# A minibinder against a Bacteroidales S24/S26 peptidase domain protein

The starting design is an 83-residue minibinder that sits edge to edge with a strand of its target, a peptidase S24/S26A/S26B/S26C domain-containing protein from Bacteroidales. All structures and binding outcomes here are computed predictions, not measurements.

Target sequence: MEGSVKERLKYFLSENKIKGSDFCAKIGVSSGFISGMRESIQPDKLKSIAIHYPLLDIGWLMTGMGQMQKNAYPEPEAIHTLAEEGLRYHPRKSRGCIPLVDDIKATCGIPDGFSVAIKKDDCTPIVIPGLTGEFAIRAKGRSMINRKNPEKSINENNIIVCNRWNSRSHIRWGEVYALATNDGVVVKQLMPSEQEGYVRCVSFNEEEGYKAYDLPVLEISDWAIVVGVVNISLFT

Starting binder: SEEIELAIEDLKELMNTLRADDIGGNELIDEDVDAYYDEDGNERQTFYFTVELDSGEIINFQVDLFPLQDGIRIDIKIFREKN

Co-folded model of the target and the binder:
């Protein structure tokens, strides 16, 4: 969708039959918010939009890239299991071996490098009840540790289950991705960048000085979206 | 109950693969589930399994499930006691 941020927001409201006044009231802004928009949205307002309209893809809103609504993206089978109504775990609906890739760094700088690593490596097969994906890696470092919200934390040596992500036009903003870069594989929450041709990489662990940064899209040789995180603790 | 027993087998296979441990023969001797919405409205599910190995060792599993926007976080806590 071409146009400004304002035009894309108006399009979203029109397509979903949402009155501008109702939108403004719901996100806690003045009735003139939409008419006064330029080419950007203040971060606090953007957070409010994301909270109250979770199906609106914020990356699409800000950049025009991707899809207007998140439910238009293809979903991996594990996401289907999680999206089902109910409070119960469904361990047998999706089952299959997931290759745990030991040397993911060898994928960096190679187009489609995650697929190459899966085929070339003697990967350890794992099975996680109720969760499937195309491959898994172990988390390295502390950048995605989240002490304020431990339920969303990715701790060192956690198993990160990923699906390959084939197209930049389908980026789901706010989600966690594994990115193959010139300097290695990084696991970050992706947010829209103010710079064209960049993505904003956000770490959960700001307490330890892991600051957000903008990464040129051209430095990313392969993409995968995180669909599961597994933490195992042994108590003796 | 059949689904829970299969989930236990999958957890054992995962443990063996990741830790090089062989849990071996086993018998499920207790199971439970706790499901609720927390004070923030987030869905919570926790599974509890108690397994007796052929050696007589008791293993307790606590499996917490946390929904993410497009995924799940799974915490597996394994409680082993040596006699």
């Amino acid at each position: 969708m071409e146009g400004s941020v304002k035009e894309r927001l108006k399009y979203f409201l029109s397509e979903n039959k949402i009155k501008g006044s109702d939108f403004c009231a719901k996100i806690g802004v003045s009735s003139g918010f939409i008419s006064g928009m330029r080419e950007s949205i203040q971060p606090d307002k953007l957070k409010s939009i994301a909270i109250h309209y979770p199906l609106l893809d914020i990356g699409w809103l800000m950049t025009g890239m991707g899809q207007m609504q998140k439910n238009a993206y293809p979903e991996p089978e594990a996401i289907h299991t999680l999206a089902e109504e109910g409070l119960r775990y469904h361990p047998r609906k999706s089952r299959g071996c997931i290759p745990l890739v030991d040397d993911i760094k060898a994928t960096c700088g190679i187009p489609d490098g995650f697929s190459v690593a899966i085929k070339k490596d003697d990967c350890t097969p794992i099975v996680i009840p109720g969760l499937t994906g195309e491959f898994a890696i172990r988390a390295k470092g502390r950048s995605m540790i989240n002490r304020k919200n431990p339920e969303k934390s990715i701790n060192e040596n956690n198993i990160i289950v990923c699906n390959r992500w084939n197209s930049r036009s389908h980026i789901r903003w706010g989600e966690v991705y594994a990115l193959a870069t010139n300097d290695g594989v990084v696991v970050k929450q992706l947010m829209p960048s103010e710079q064209e041709g960049y993505v904003r990489c956000v770490s959960f662990n700001e307490e330890e000085g892991y600051k957000a940064y903008d990464l040129p899209v051209l430095e990313i040789s392969d993409w995968a979206i995180v669909v599961g995180v597994v933490n195992i603790s042994l108590f003796t | 109950s059949e689904e829970i027993e299969l989930a236990i087998e999958d957890l054992k296979e995962l443990m063996n693969t990741l830790r090089a441990d062989d849990i071996g023969g086993n018998e499920l001797i207790d199971e439970d589930v706790d499901a609720y919405y927390d004070e923030d409205g987030n869905e919570r599910q926790t599974f509890y399994f108690t397994v007796e190995l052929d050696s007589g060792e008791i293993i307790n599993f606590q499996v917490d499930l946390f929904p993410l926007q497009d995924g799940i976080r799974i915490d597996i806590k394994i409680f082993r006691e040596k006699n």

The binder's fourth strand, from Ile72 to Arg80, pairs through backbone hydrogen bonds with the target's Val227 to Phe235. Its first helix lies across the target's Ile126, Pro129 and Ile159, while the loop before the fourth strand meets the target's Lys152 and Glu175. Each candidate is made from, and compared with, the best design so far, called the parent.

## The strands and the first helix

Changing Phe66 to Arg, in the binder's third strand, makes no real difference to the calculation. The ring rests against the target's Glu151, and arginine keeps that packing while adding a salt bridge. Perhaps the ion pair only repays the cost of taking both charges out of water.

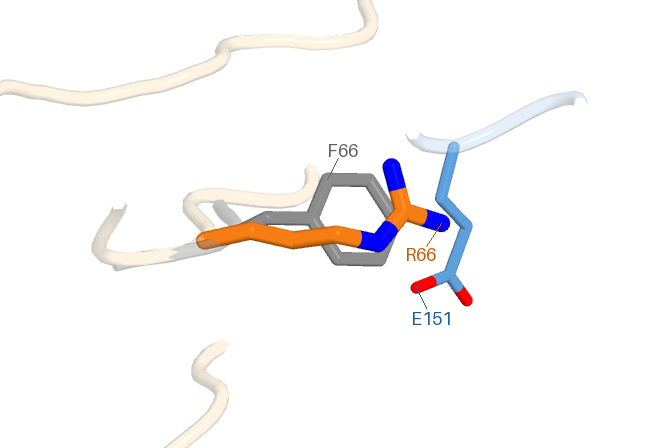
Phe66 to Arg beside the target's Glu151, with the old side chain gray, the new one orange and the target blue. These views use one predicted model apiece and draw its polar contacts as dashes; only those that persist from model to model count as bonds in the text.

Leu65 to Lys in the third strand, with Ile74 to Val in the fourth, comes out level with the parent. Lysine gives up leucine's contact with the target's Tyr89 and only grazes its Gly130. Valine, β-branched like isoleucine, preserves the packing against the target's Leu131 and the backbone bonds to its Val229 and Asn231.

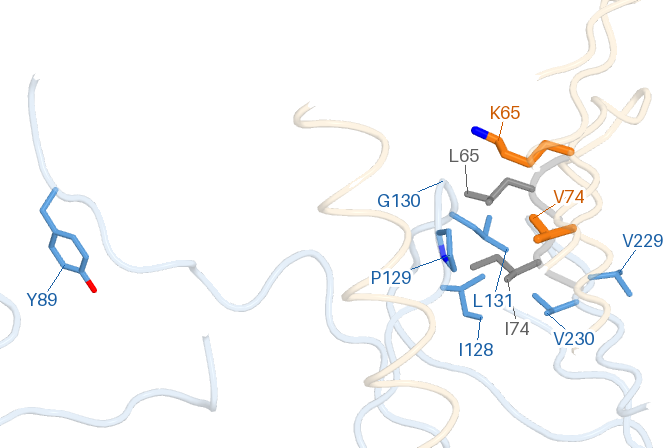
Ile74 to Val and Leu65 to Lys, with the target's Tyr89, Gly130, Leu131 and Val229.

The calculation disfavors Leu18 to Glu, in the first helix. Leucine lies against the target's Ile159, whereas glutamate finds no lasting partner. The binder shifts, and its Leu14 leaves the target's Ile126. A carboxylate is probably a poor match for this hydrophobic surface.

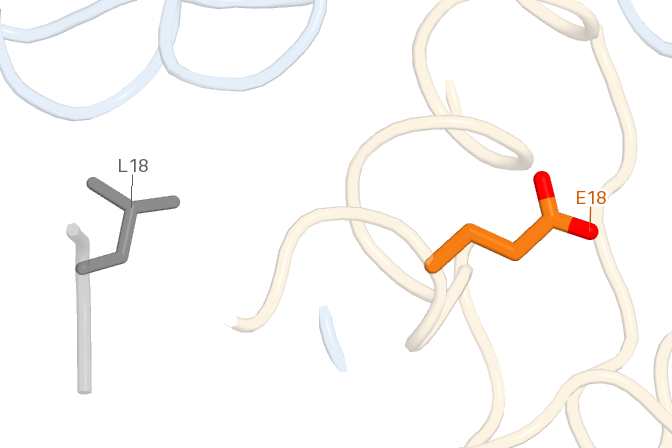
Leu18 to Glu, with the old binder overlaid on the new pose and no target residue near enough to draw.

Ile74 to Arg, in the fourth strand, is strongly disfavored. Isoleucine sits against the target's Leu131, within the run of paired backbone. With arginine the binder cannot be placed reliably, so there are no new contacts to read. The likely trouble is a long, charged side chain in a nonpolar space that accepts isoleucine or valine.

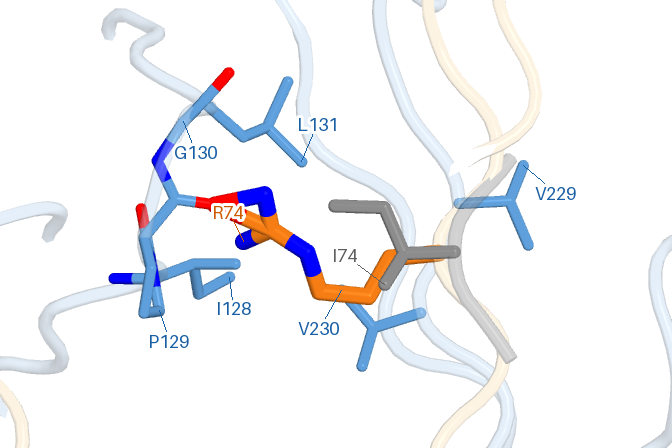
Ile74 to Arg, with the target's Ile128, Leu131, Val229 and Val230.

Leu6 to Met in the first helix and Arg44 to His in the second strand are together neutral. Leucine's packing on the target's Arg92 gives way to a glancing contact with its Arg95, and histidine loses the salt bridge to the target's Glu151. The pose shifts, but neither original contact appears essential.

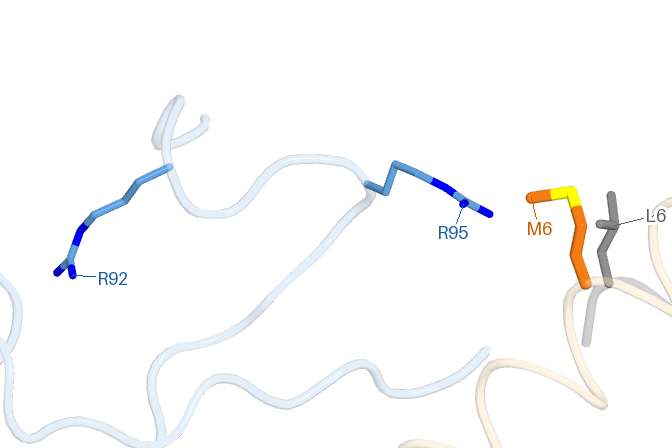
Leu6 to Met, with the target's Arg92 and Arg95.

## The loop, the paired strand and the helix face

Leu68 to Trp in the loop, combined with Ile78 to Val in the fourth strand, is favored by the calculation and becomes the parent. Leucine reaches only the target's Lys152, while the broad indole also covers its Ile154, Val176, Val226 and Val229. Next door, the binder's Gln69 gains hydrogen bonds to the target backbone at Val176 and Val226. The binder's Val78 keeps the strand pairing and the contact with the target's Leu234. Covering the hydrophobic patch is the plausible explanation, although the two substitutions are not tested apart.

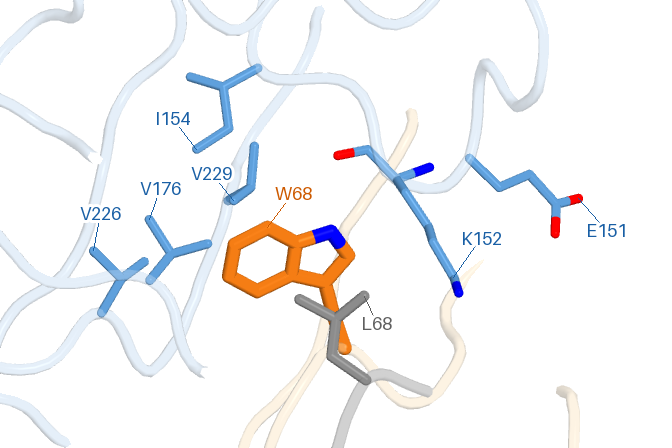
Leu68 to Trp, with the target's Lys152, Ile154, Val176, Val226 and Val229.

Asp75 to Leu, in the fourth strand, is disfavored against this new parent. Aspartate hardly reaches the target's Asn231, and leucine packs against it, so the contacts do not explain the loss. A polar amide may simply offer little to a hydrophobic neighbour.

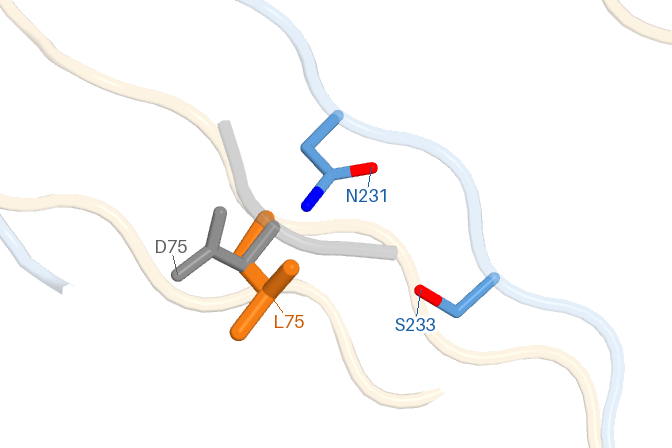
Asp75 to Leu by the target's Asn231 and Ser233, with the old binder overlaid on the new pose.

The candidate carrying Asp10 to Thr in the first helix and Lys77 to Gly in the fourth strand is disfavored. Threonine stays on the target's Pro129 but loses the salt bridge to its Arg95 and the packing on its Val127. Glycine removes the side chain that lies along the target's Phe235, and generally makes strands less stable. The binder shifts, and either substitution could be responsible.

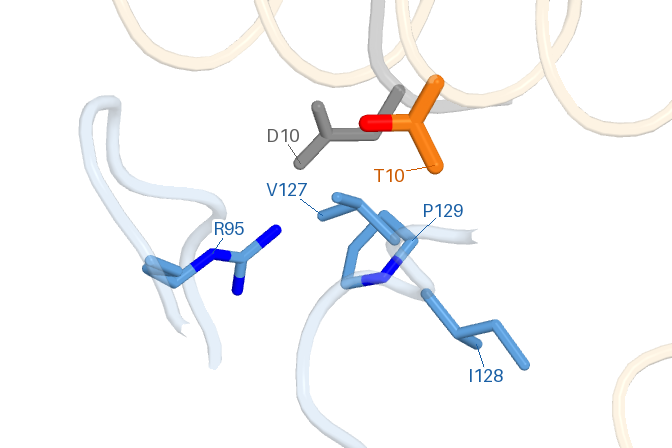
Asp10 to Thr by the target's Arg95, Val127 and Pro129, with the old binder overlaid on the new pose.

Within the loop, Trp68 to Phe with Gln69 to Val is neither favored nor disfavored. Phenylalanine covers the same target patch as tryptophan and also reaches its Phe204. Valine stays against the target's Glu175 but cannot make glutamine's side-chain hydrogen bonds. This suggests that another aromatic ring can serve here, and that those bonds are dispensable in its company.

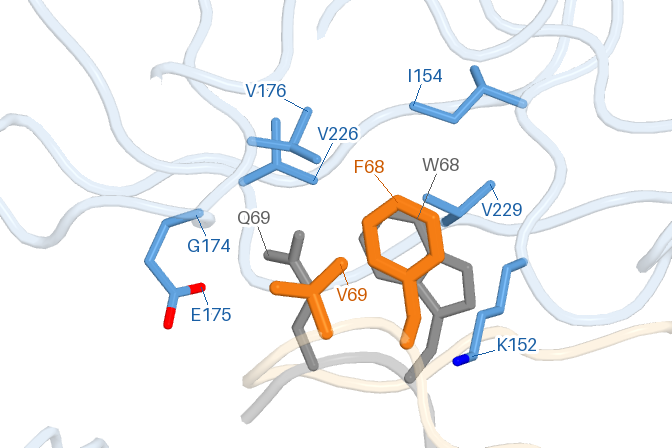
Trp68 to Phe and Gln69 to Val, with the target's Lys152, Ile154, Glu175, Val176 and Val226.

Ile4 to Met in the first helix, with Gly71 to Leu in the loop, leaves the prediction about where it was. Methionine loses isoleucine's contact with the target's Leu87. Leucine fills space that glycine leaves open, against the target's Val176 and Val226 to Val229, but the binder's Trp68 comes off the target's Ile154 and Val229 and meets its Phe204. The two loop side chains may be competing for one surface.

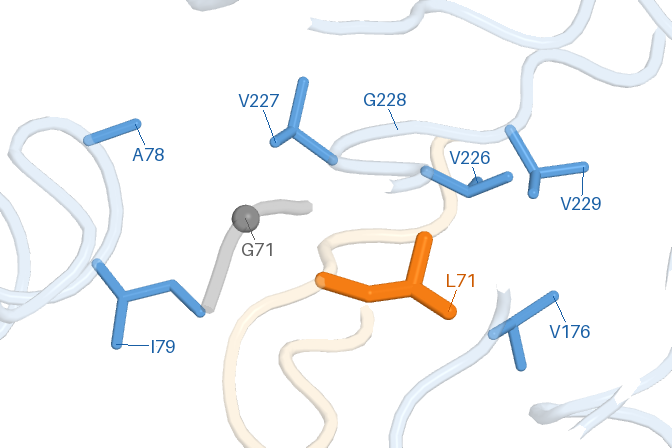
Gly71 to Leu, with the target's Val176, Val226, Val227, Gly228 and Val229.

## The far end of the helix and the sheet

The calculation favors Arg19 to Leu in the first helix together with Ile74 to Val, and both are carried forward. Arginine has no stable partner, while leucine just reaches the target's Ile232. Valine keeps the backbone bonds and the packing on the target's Val230, and adds its Ile128 and Leu131. Both changes put aliphatic side chains by nonpolar surface. Since the valine was earlier part of a neutral pair, the leucine may matter more, but the parents differ and neither substitution is isolated.

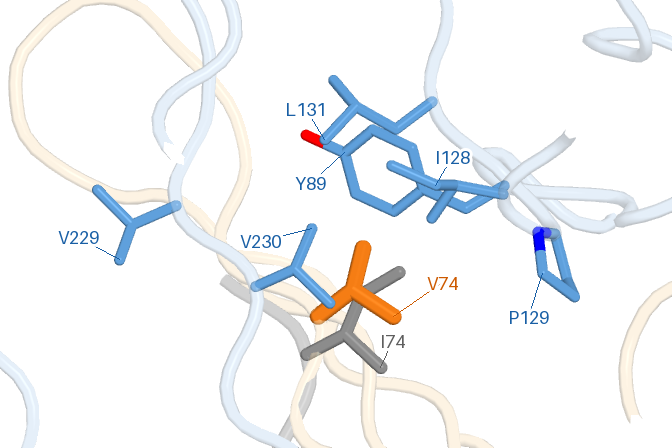
Ile74 to Val, with the target's Ile128, Leu131, Val229 and Val230.

Ala35 to Val, in the first strand, ranks alongside the parent. Alanine merely brushes the target's Leu87 and valine makes no persistent contact, as one would expect at the fringe of the interface.

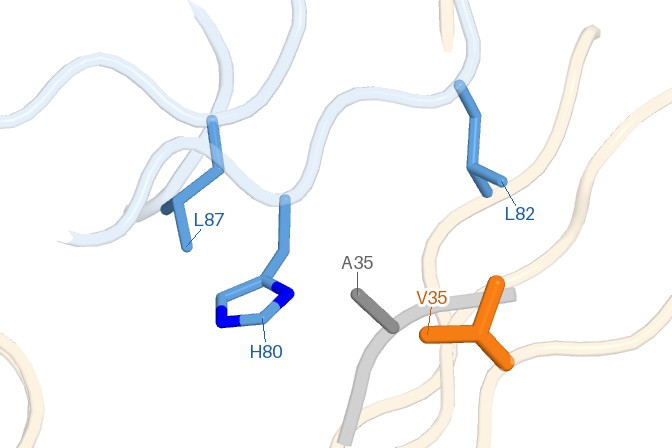
Ala35 to Val, with the target's His80, Leu82 and Leu87.

Leu65 to Lys, now on its own, is neutral in the calculation. This third-strand position loses the target's Tyr89 but stays against its Gly130. Lysine's aliphatic stem can presumably stand in for leucine while its charge remains in water.

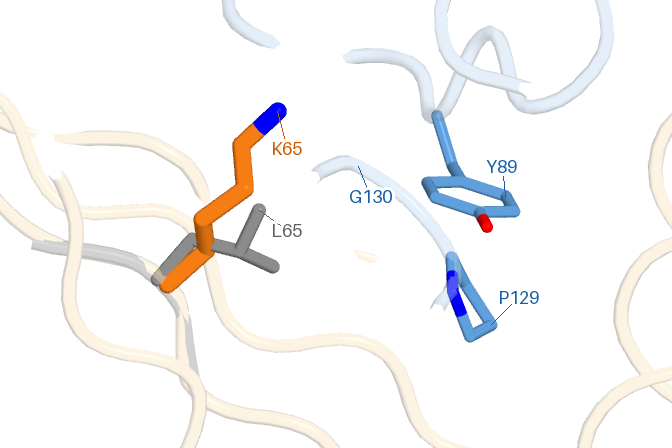
Leu65 to Lys, with the target's Tyr89, Pro129 and Gly130.

Asp22 to Ile, late in the first helix, is favored and gives the next parent. Aspartate has no regular contact, and isoleucine only skims the target's Leu234, which hardly explains the gain. The pose shifts, however, bringing the binder's Ala7 and Asp10 onto the target's Pro129, and the binder's Leu18 onto the target's Ile232. Removing a charge may let the helix settle better on this hydrophobic stretch.

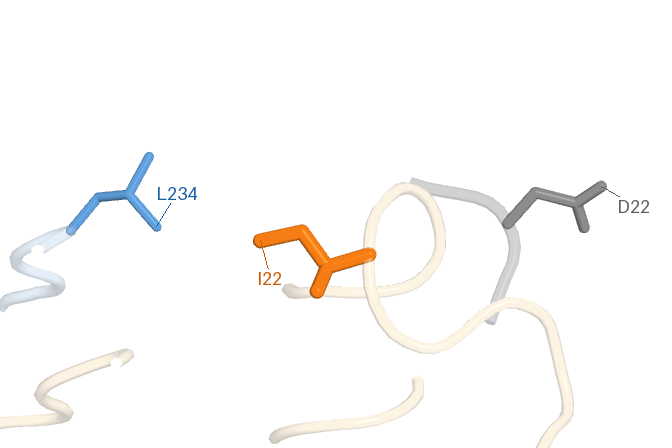
Asp22 to Ile by the target's Leu234, with the old binder overlaid on the new pose.

## The loop and its flanking strands

Leu65 to Ser in the third strand, with Trp68 to Lys in the loop, is disfavored by the calculation. Serine loses leucine's contact with the target's Pro129, and lysine holds none of the patch that tryptophan covers. The binder moves, and its Gln69 loses hydrogen bonds to the target's Glu175 and Val176. The missing ring is the likelier cause, given that binder position 65 tolerates lysine, but the short serine may contribute.

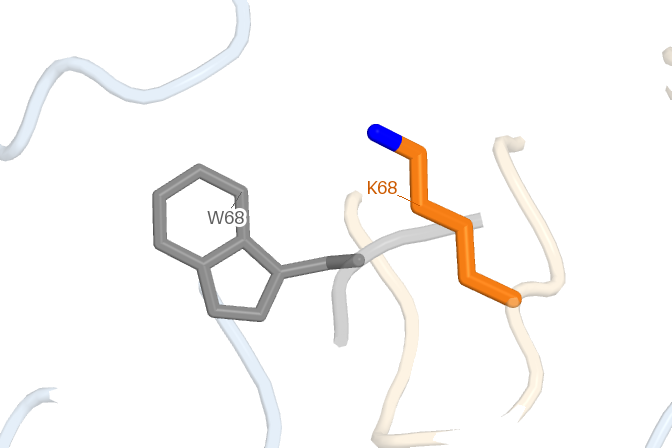
Trp68 to Lys, with the old binder overlaid on the new pose and no target residue near enough to draw.

Gln69 to Met in the loop and Arg80 to His in the fourth strand together bring no appreciable change. Methionine keeps the packing on the target's Val176 without glutamine's hydrogen bonds. Histidine leaves the target's Leu234 but retains the backbone bond to its Phe235. In the shifted pose, the binder's Trp68 gains a hydrogen bond to the backbone of the target's Lys152, which may offset the losses.

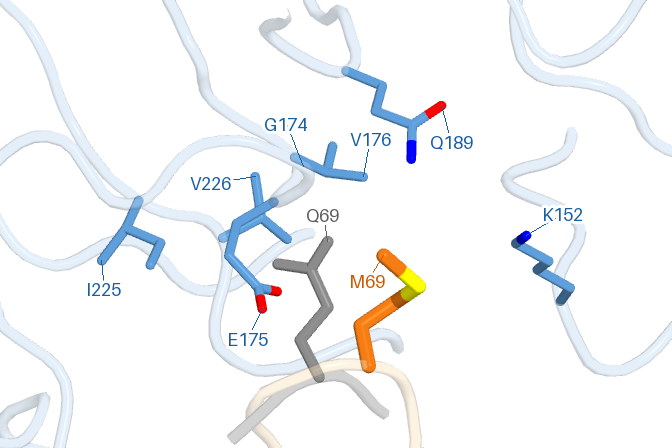
Gln69 to Met, with the target's Lys152, Glu175, Val176 and Val226.

## The interface as a whole

The best design overall is the candidate that adds Asp22 to Ile, and the calculation strongly favors it over the start. It also carries Arg19 to Leu, Leu68 to Trp, Ile74 to Val and Ile78 to Val.

Final binder: SEEIELAIEDLKELMNTLLADIIGGNELIDEDVDAYYDEDGNERQTFYFTVELDSGEIINFQVDLFPWQDGIRVDIKVFREKN

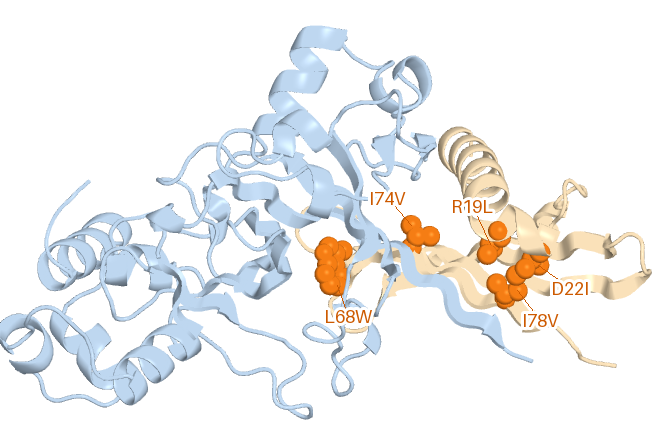
The final complex, with the target pale blue, the binder pale orange and the side chains that differ from the start as orange spheres.

The predictions favor a binder strand paired with the target's Val227 to Phe235, with β-branched hydrophobic residues at binder positions 72, 74, 76 and 78. In the preceding loop, they favor an aromatic ring at position 68, tryptophan or apparently phenylalanine, over the target's Ile154, Val226 and Val229. Along the binder's helix, the preferred designs have aliphatic residues at 18, 19 and 22, near the target's Ile159, Ile232 and Leu234. They also keep the binder's Asp10 opposite the target's Arg95, and the binder's Lys77 along the target's Phe235, although these two are only tested together.

For predicted binding, the clearest thing to avoid is charge against the hydrophobic surfaces: arginine at binder position 74 above all, glutamate at 18, and probably lysine at 68. Hydrophobicity does not help everywhere, since aspartate is preferred to leucine at binder position 75, beside the target's Asn231. Binder positions 4, 6, 35, 44, 66, 69, 71 and 80 tolerate the substitutions tried, as 65 does lysine, with no predicted gain.